Nanobody mutants against a Nif11 domain-containing protein from Synechococcales

Target sequence: MDNHSQGNEDNLLIDRIHALSMALRSSPNLASMVRSSTNPQQIVDIAQSLNIEISIQLLRKFSSQLSAPYWPWENQNSEMRRKFFED

Starting nanobody, numbered sequentially along the chain: QVQLQESGGGLVQAGGSLRLSCAASGRIPSNAVMGWFRQAPGTEREFVAAIIYRGRSTYYADSVKGRFTISIDKAKNTVYLQMNSLKPEDTAVYYCAALVFTSSGEERAYWGQGTQVTVSS

In silico complex, binder last:
């Protein structure tokens, strides 16, 4: 597998989450909904309402790179982040 | 540090068109998201459109889909919003924004001053 292909695929995938981040920066209500989420499907649903397709797997994969204040795991250790994606 | 300056707003009749421009100072990182937002009096700022700088993928609010087009001219460091089939409910101050991301996942947002768009019936 070509490393260029993997890197390009990862960039395309995280770009969707970054589009969501753009929308959240402008909407305190949407940001509050994301911060209050107790499971990843709730975040996926919020993104869908903005026509941004993401999946739980995509969100989990990049969650360690997502440190903005509105993520439910902000300022949390890796165990807390893992628990958010479990159950 | 990115500075954004919007232009192209004005008064237009319903059914008309306008093209907004957002000139950015400095180099925009490839992972940046550029976007347009709008705010009418007494409402919260509303997402309008976004474009990923490196891949040019675009995203639109349902209310403008099919009527508005966001685009980038990288040579001019400028983002555009082409607004067609304008309606009175499109009346708002339109803001350009850039969201950049650090390697640690921190976000930095930059906002323009806004440009007024008024659509008369």
């Amino acid at each position: 597998m070509d490393n260029h292909s993997q890197g390009n695929e990862d960039n395309l995938l995280i770009d969707r989450i970054h589009a969501l981040s753009m929308a959240l920066r402008s909407s305190p209500n949407l940001a509050s909904m994301v911060r209050s989420s107790t499971n990843p499907q709730q975040i996926v649903d919020i993104a869908q309402s903005l026509n941004i397709e993401i999946s739980i797997q995509l969100l989990r994969k990049f969650s360690s790179q997502l440190s903005a204040p509105y993520w439910p795991w902000e300022n949390q250790n890796s165990e807390m982040r893992r628990k958010f994606f479990e159950d | 540090q990115v500075q954004l300056q919007e232009s192209g707003g004005g008064l237009v009749q319903a059914g008309g068109s306008l093209r907004l421009s957002c000139a950015a100072s400095g180099r925009i990182p490839s992972n940046a998201v550029m976007g347009w937002f709008r705010q009418a009096p007494g409402t919260e700022r509303e997402f309008v459109a976004a474009i990923i700088y490196r891949g040019r993928s675009t995203y639109y609010a349902d209310s403008v889909k099919g009527r508005f087009t966001i685009s980038i001219d990288k040579a001019k460091n400028t983002v555009y919003l082409q607004m067609n089939s304008l309606k009175p409910e499109d009346t708002a101050v339109y803001y350009c924004a850039a969201l950049v991301f650090t390697s640690s996942g921190e976000e930095r947002a930059y906002w323009g001053q806004g440009t007024q768009v008024t659509v008369s019936s």

All structures and effects described here are predictions from a structural model, and none has been verified by measurement.

1. Q: Would the binder be predicted to bind better or worse after L99->W? A: Much worse. L99, in the binder's CDR3, rests against the target's helical residues S21, M22 and R25. With tryptophan there, the model finds no reliable way to dock the binder. The large ring system probably cannot fit where leucine does. The starting design remains the running best.

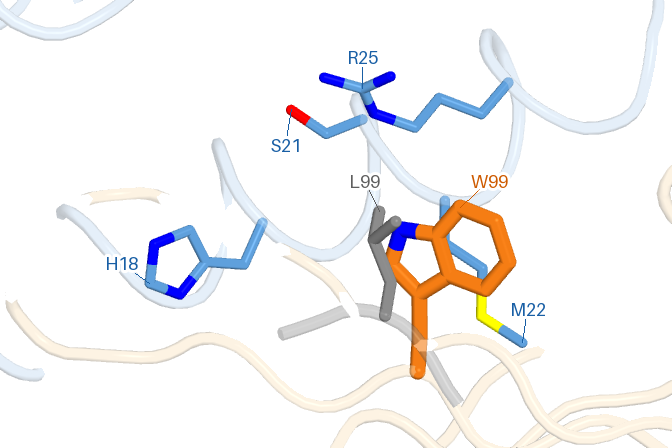
L99->W near target H18, S21, M22 and R25, with the old side chain in gray, the new one in orange and target residues in blue. These views use one predicted model apiece and draw its polar contacts as dashes; the description keeps to bonds found in a majority of the models.

2. Q: If A109->S went into the binder, would the modelled complex be more or less stable? A: About equally stable. Alanine at this CDR3 position only grazes target R25, and serine does the same, while binder L99 loses touch with R25. The added hydroxyl seems to find nothing useful to do, and the change is not kept.

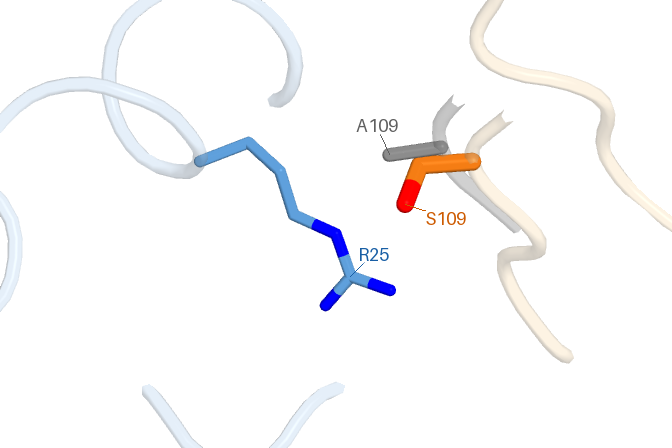
A109->S beside target R25.

3. Q: How would you describe the predicted impact of S104->D on binding? A: Negligible, most likely. S104 in CDR3 brushes target Q65 and S67, and aspartate brushes only S67. The side chain appears too peripheral for a new negative charge to matter. The running best is unchanged.

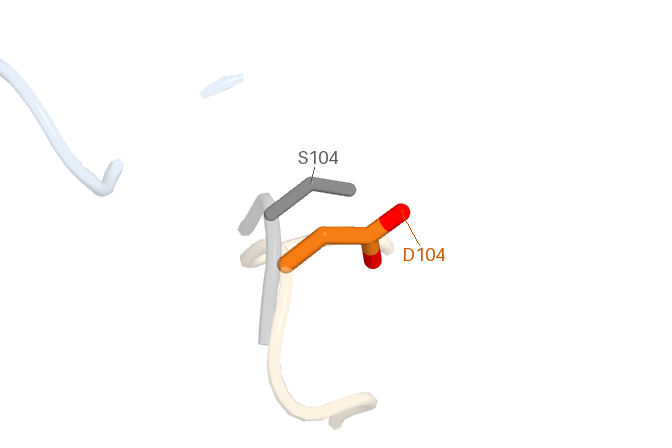
S104->D, with no target residue near enough to be drawn.

4. Q: Would dropping V33->M from the panel mean missing a better binder? A: No, predicted binding declines. V33 in CDR1 sits against target H18 and M22, and the methionine mutant cannot be placed on the target with any certainty. A compact, branched side chain seems to suit this spot, where a longer one may crowd the helix. Valine stays.

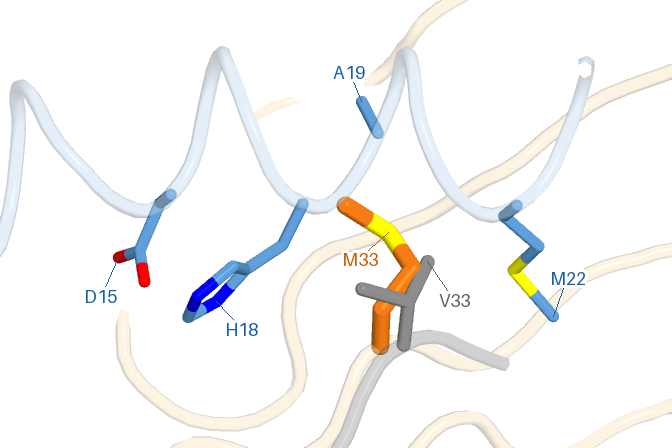
V33->M among target D15, H18, A19 and M22.

5. Q: Does A109->W render the binder less effective at binding the target? A: No, it is predicted to be more effective. Where alanine hardly reaches target R25, tryptophan lies against both R25 and M22. Binder L99 lets go of R25, but framework F37 meets it, and framework F47 gains contact with target M22 and a backbone hydrogen bond to target S26. A broad aromatic ring suits methionine and arginine side chains, and probably fills space that alanine leaves empty. This mutant becomes the running best.

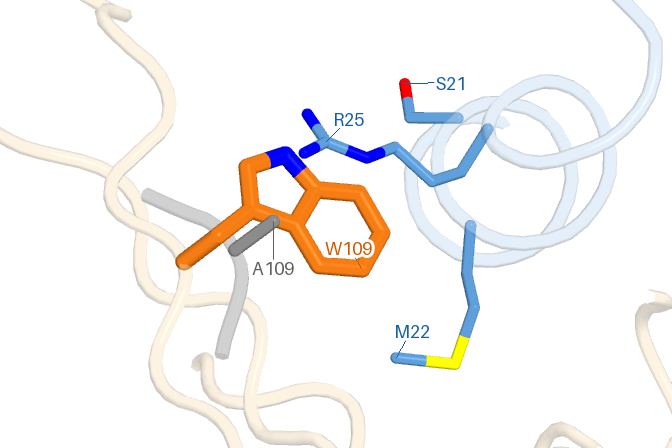
A109->W near target S21, M22 and R25.

6. Q: With W109 in place, would the binder be expected to bind better or worse after F101->V? A: Better. F101 in CDR3 touches target H18 and S21, whereas valine keeps only H18. Elsewhere, binder V33 now reaches target A19, and binder Y59 reaches target N51. The smaller side chain may let the nanobody settle more snugly along the helix. The running best now carries F101->V/A109->W.

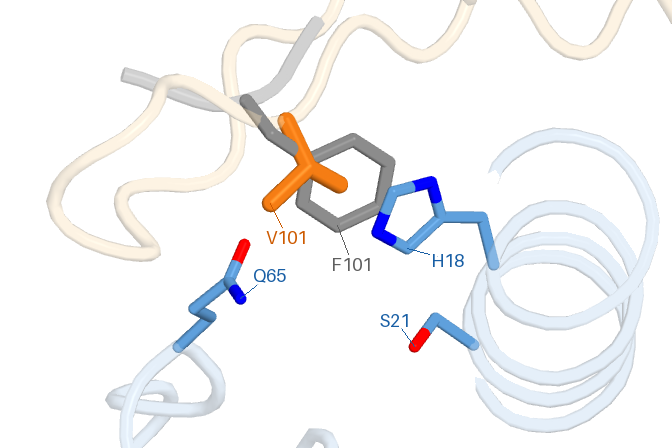
F101->V near target H18, S21 and Q65.

7. Q: If W109->G went into the running best, would the predicted complex be more or less stable? A: Far less stable. Glycine gives up the ring's contact with target M22 and only skims R25. Binder F37, F47 and I52 also lose their contacts with target R25, M22 and A19, respectively. Binder L99 and E107 move against R25, and binder D62 hydrogen-bonds to target N51, but these apparently cannot replace the aromatic surface. W109 stays.

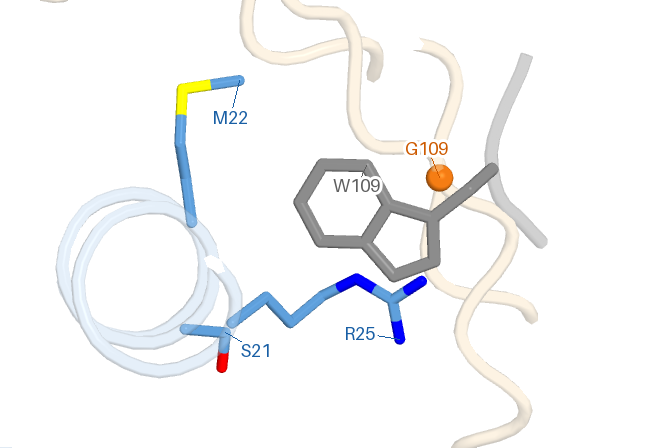
W109->G near target S21, M22 and R25.

8. Q: What is the expected impact of E106->Q on binding? A: Probably negligible. Glutamate and glutamine at this CDR3 position both make only glancing contact with target S67, so the charge seems unimportant. Hydrogen bonds from the backbone of binder S104 to target S67 and from binder E107 to target S21 disappear at no evident cost. The change is not carried forward.

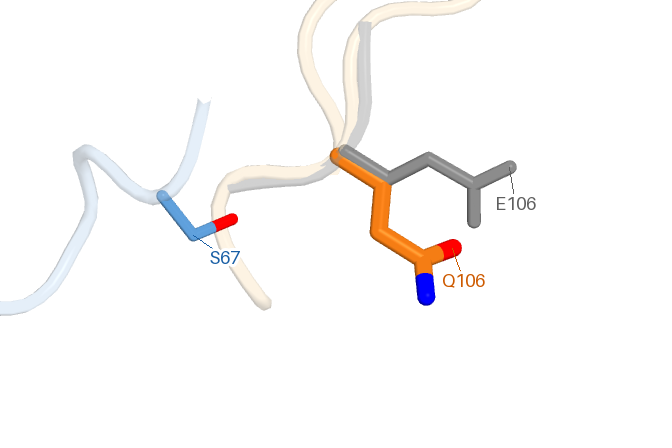
E106->Q beside target S67.

9. Q: Would leaving E106->L off the panel mean missing a better binder? A: No, it is predicted to bind about the same. Leucine, like glutamate, just brushes target S67, and binder E107 again loses its hydrogen bond to target S21. Acidic, neutral polar and hydrophobic side chains all fare alike, which suggests that position 106 contributes little. E106 is retained.

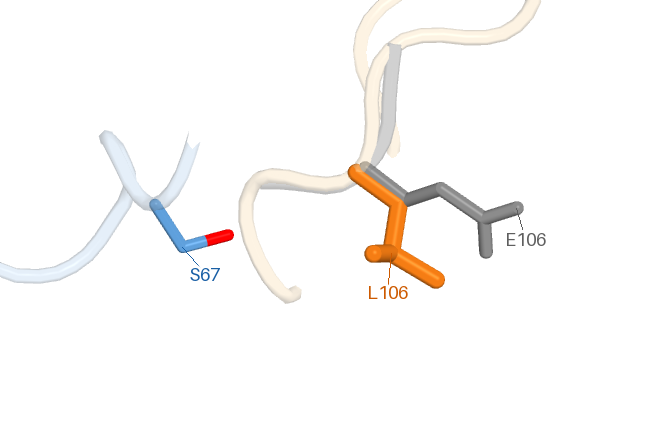
E106->L beside target S67.

10. Q: Does W109->D make the binder less effective in the model? A: Yes, much less. Aspartate forms a salt bridge with target R25, binder E107 leans on R25, and binder Y60 and D62 hydrogen-bond to target N51. However, the ring's coverage of target M22 and R25 is gone, along with the same F37, F47 and I52 contacts that the binder loses with glycine. Nonpolar bulk seems to be worth more here than a matching charge. W109 stays.

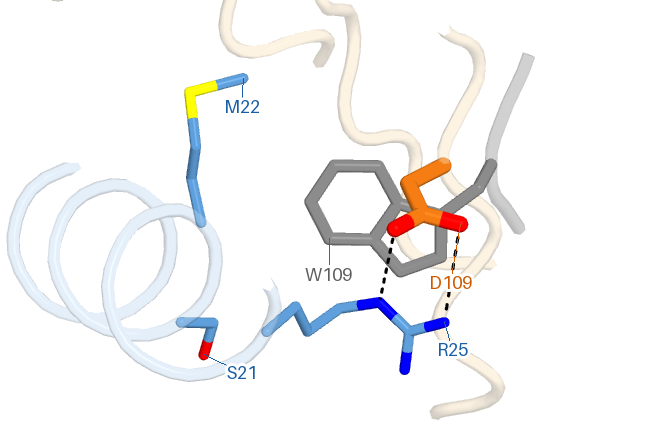
W109->D near target S21, M22 and R25.

11. Q: Would predicted binding be better or worse after A97->P? A: Neither, it should be similar. A97, at the base of CDR3, scarcely reaches target M22, and proline makes firmer contact. The framework contacts rearrange: binder E44 meets target P28, and binder R45 lies against target S26 and hydrogen-bonds to the backbone of R25. Meanwhile, binder F37 leaves target M22 and R25, and binder F47 leaves M22. Gains and losses appear to cancel, and proline is not kept.

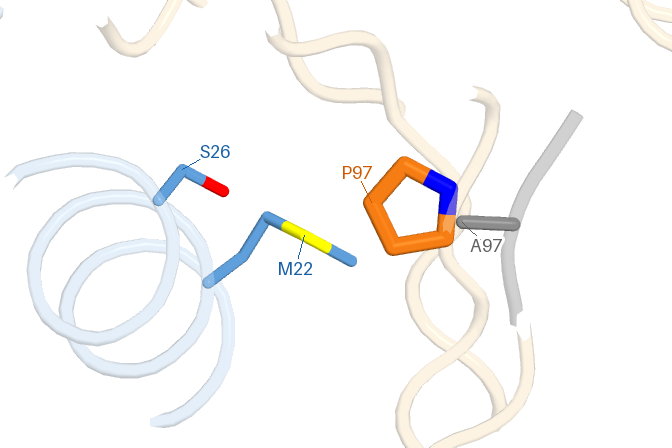
A97->P near target M22 and S26.

12. Q: If G105->S went into the binder, would the computed complex be more or less stable? A: Less stable. G105 in CDR3 hydrogen-bonds through its backbone to target S67. Serine keeps that bond, touches target Q65 and hydrogen-bonds to its backbone. Yet binder S104 loses its backbone bond to S67, and binder L99 slips from target S21 and M22 toward H18. Making room for a side chain probably distorts the loop at a cost that outweighs the local gain. Glycine stays.

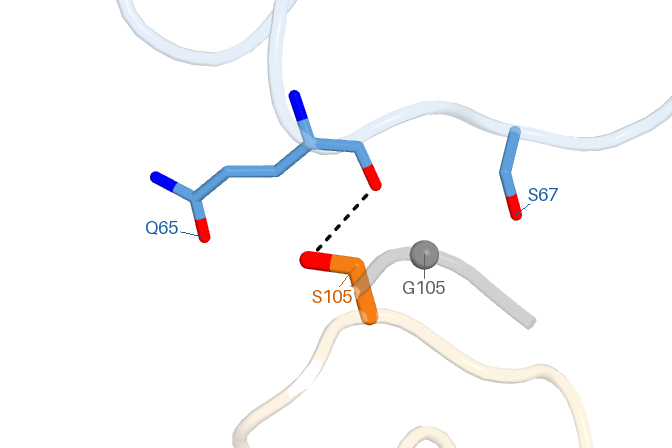
G105->S near target Q65 and S67.

13. Q: How would you describe the modelled impact of A97->D on binding? A: Positive, most likely. Aspartate firms up alanine's faint contact with target M22 and adds a hydrogen bond to target S26. As with proline, binder E44 and R45 engage the target while F37 and F47 give up contacts. Since that rearrangement brings no benefit with proline, the bond to S26 is the likely difference, perhaps helped by a negative charge near target R25. The running best becomes A97->D/F101->V/A109->W.

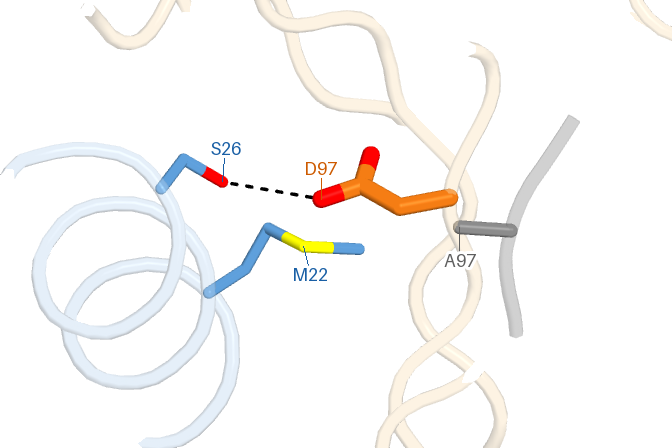
A97->D near target M22 and S26.

14. Q: Would dropping E107->Y from the panel mean missing a better binder? A: No, predicted binding falls sharply. E107 in CDR3 forms a salt bridge with target R25, hydrogen-bonds to target Y70 and lies against both, as well as A68. Tyrosine keeps none of this and ends up beside target A23 and L50, while binder R45 loses its hold on target R25, S26 and P28. The acidic side chain seems to anchor the loop in a way that a neutral ring cannot. E107 stays.

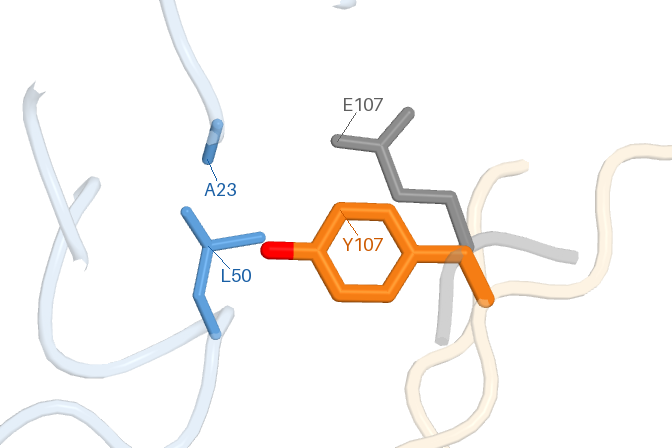
E107->Y with target A23 and L50, the previous binder superimposed on the mutant's pose.

15. Q: Is Y59->L expected to render the binder less effective? A: Yes, by a wide margin. Y59 in CDR2 spans target A19 on the helix and target N51 and I52 in a loop. Leucine finds no lasting partner, and the binder docks differently: its R54 leaves target N11, and its G105 loses the backbone bond to target S67. The tyrosine's reach and flat face probably help set the orientation of the whole nanobody. Y59 is retained.

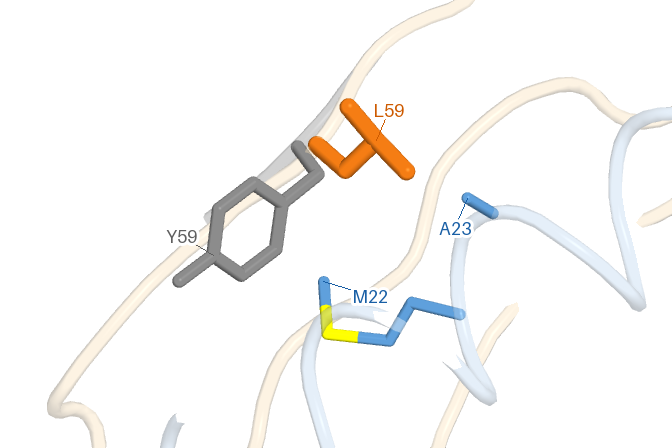
Y59->L with target M22 and A23, the previous binder superimposed on the mutant's pose.

16. Q: Would the binder be predicted to bind better or worse after D97->K? A: Much worse. Lysine still touches target M22, but trades the hydrogen bond with target S26 for one with the backbone of R25. Binder R45 loses that same backbone bond and its contact with S26, and binder V33 leaves target A19. Binder L99 gains target H18, and W109 gains target S21 and M22, without making up the loss. A long, positive side chain plausibly competes with binder R45 and sits poorly near target R25. D97 stays.

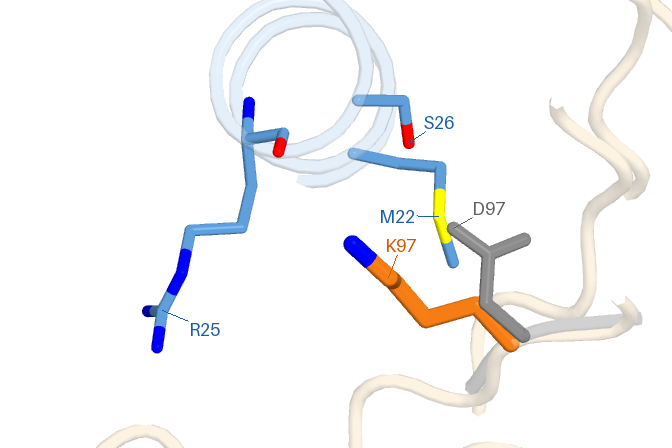
D97->K near target M22, R25 and S26.

17. Q: If G35->E went into the binder, would the modelled complex be more or less stable? A: Far less stable. G35 in CDR1 lies just within reach of target M22, and the glutamate mutant yields no dependable docking arrangement. Glycine probably leaves room for the methionine, whereas glutamate would push both bulk and charge against a nonpolar side chain. The change is discarded.

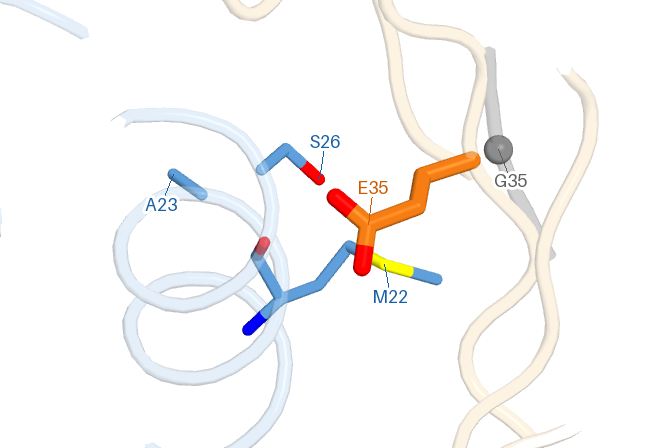
G35->E near target M22, A23 and S26, the mutant superimposed on the earlier design's pose.

18. Q: How would you describe the predicted impact of G105->T on binding? A: Strongly negative, most likely. Threonine loses glycine's backbone hydrogen bond to target S67 and only grazes Q65. Binder E107 eases away from target R25 and A68, and framework K65 of the binder loses its hydrogen bond to the backbone of target S49. Together with the serine mutant, this suggests that the loop needs glycine's small size or backbone freedom. G105 stays.

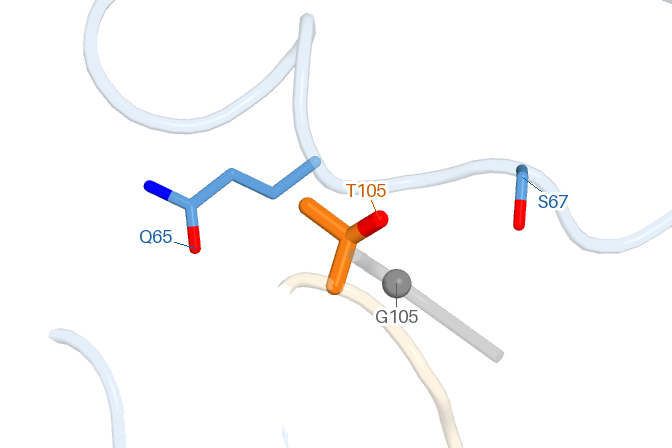
G105->T near target Q65 and S67.

The best design overall carries A97->D/F101->V/A109->W. It is predicted to bind far better than the starting nanobody, and its interface is modelled with confidence.

Final sequence: QVQLQESGGGLVQAGGSLRLSCAASGRIPSNAVMGWFRQAPGTEREFVAAIIYRGRSTYYADSVKGRFTISIDKAKNTVYLQMNSLKPEDTAVYYCDALVVTSSGEERWYWGQGTQVTVSS

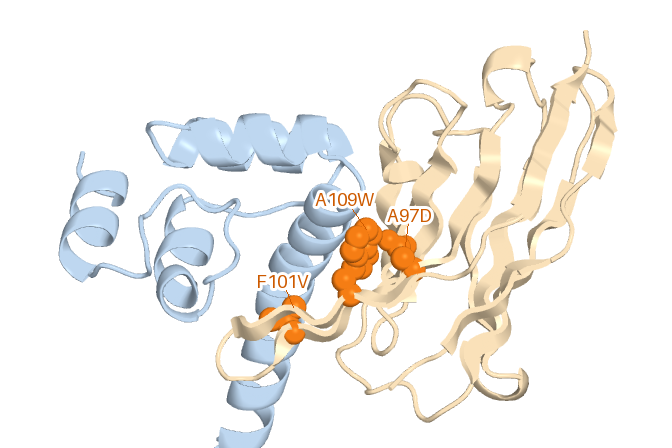
The final complex, with the target in pale blue, the binder in pale orange and the side chains that differ from the start as orange spheres.

The predictions favor a binder that fits closely along the target's helix from H18 to S26. Against target H18, A19, S21 and M22, they favor modest nonpolar side chains at binder V33, L99 and V101, with glycine at 35. Around target R25 and S26, they favor a large aromatic at binder 109, a glutamate at 107 to pair with R25, and an aspartate at 97 to hydrogen-bond to S26. On the flanks, they favor tyrosine at binder 59, bridging target A19, N51 and I52, and glycine at 105, whose backbone meets target S67.

Other modelled contacts come from positions that no mutant tests. Binder I52 and R54 engage target D15, the arginine through a salt bridge, and framework F37, E44, R45 and F47 cover the target around S26 and P28. Binder positions 104 and 106 appear indifferent to the changes tried.

The predictions argue against extra bulk at binder 33, 35, 99, 101 or 105, a small side chain at 109, lysine at 97, and loss of the acid at 107 or the ring at 59. They also caution against valuing a new salt bridge or hydrogen bond when it comes at the expense of close fit on the target's helix.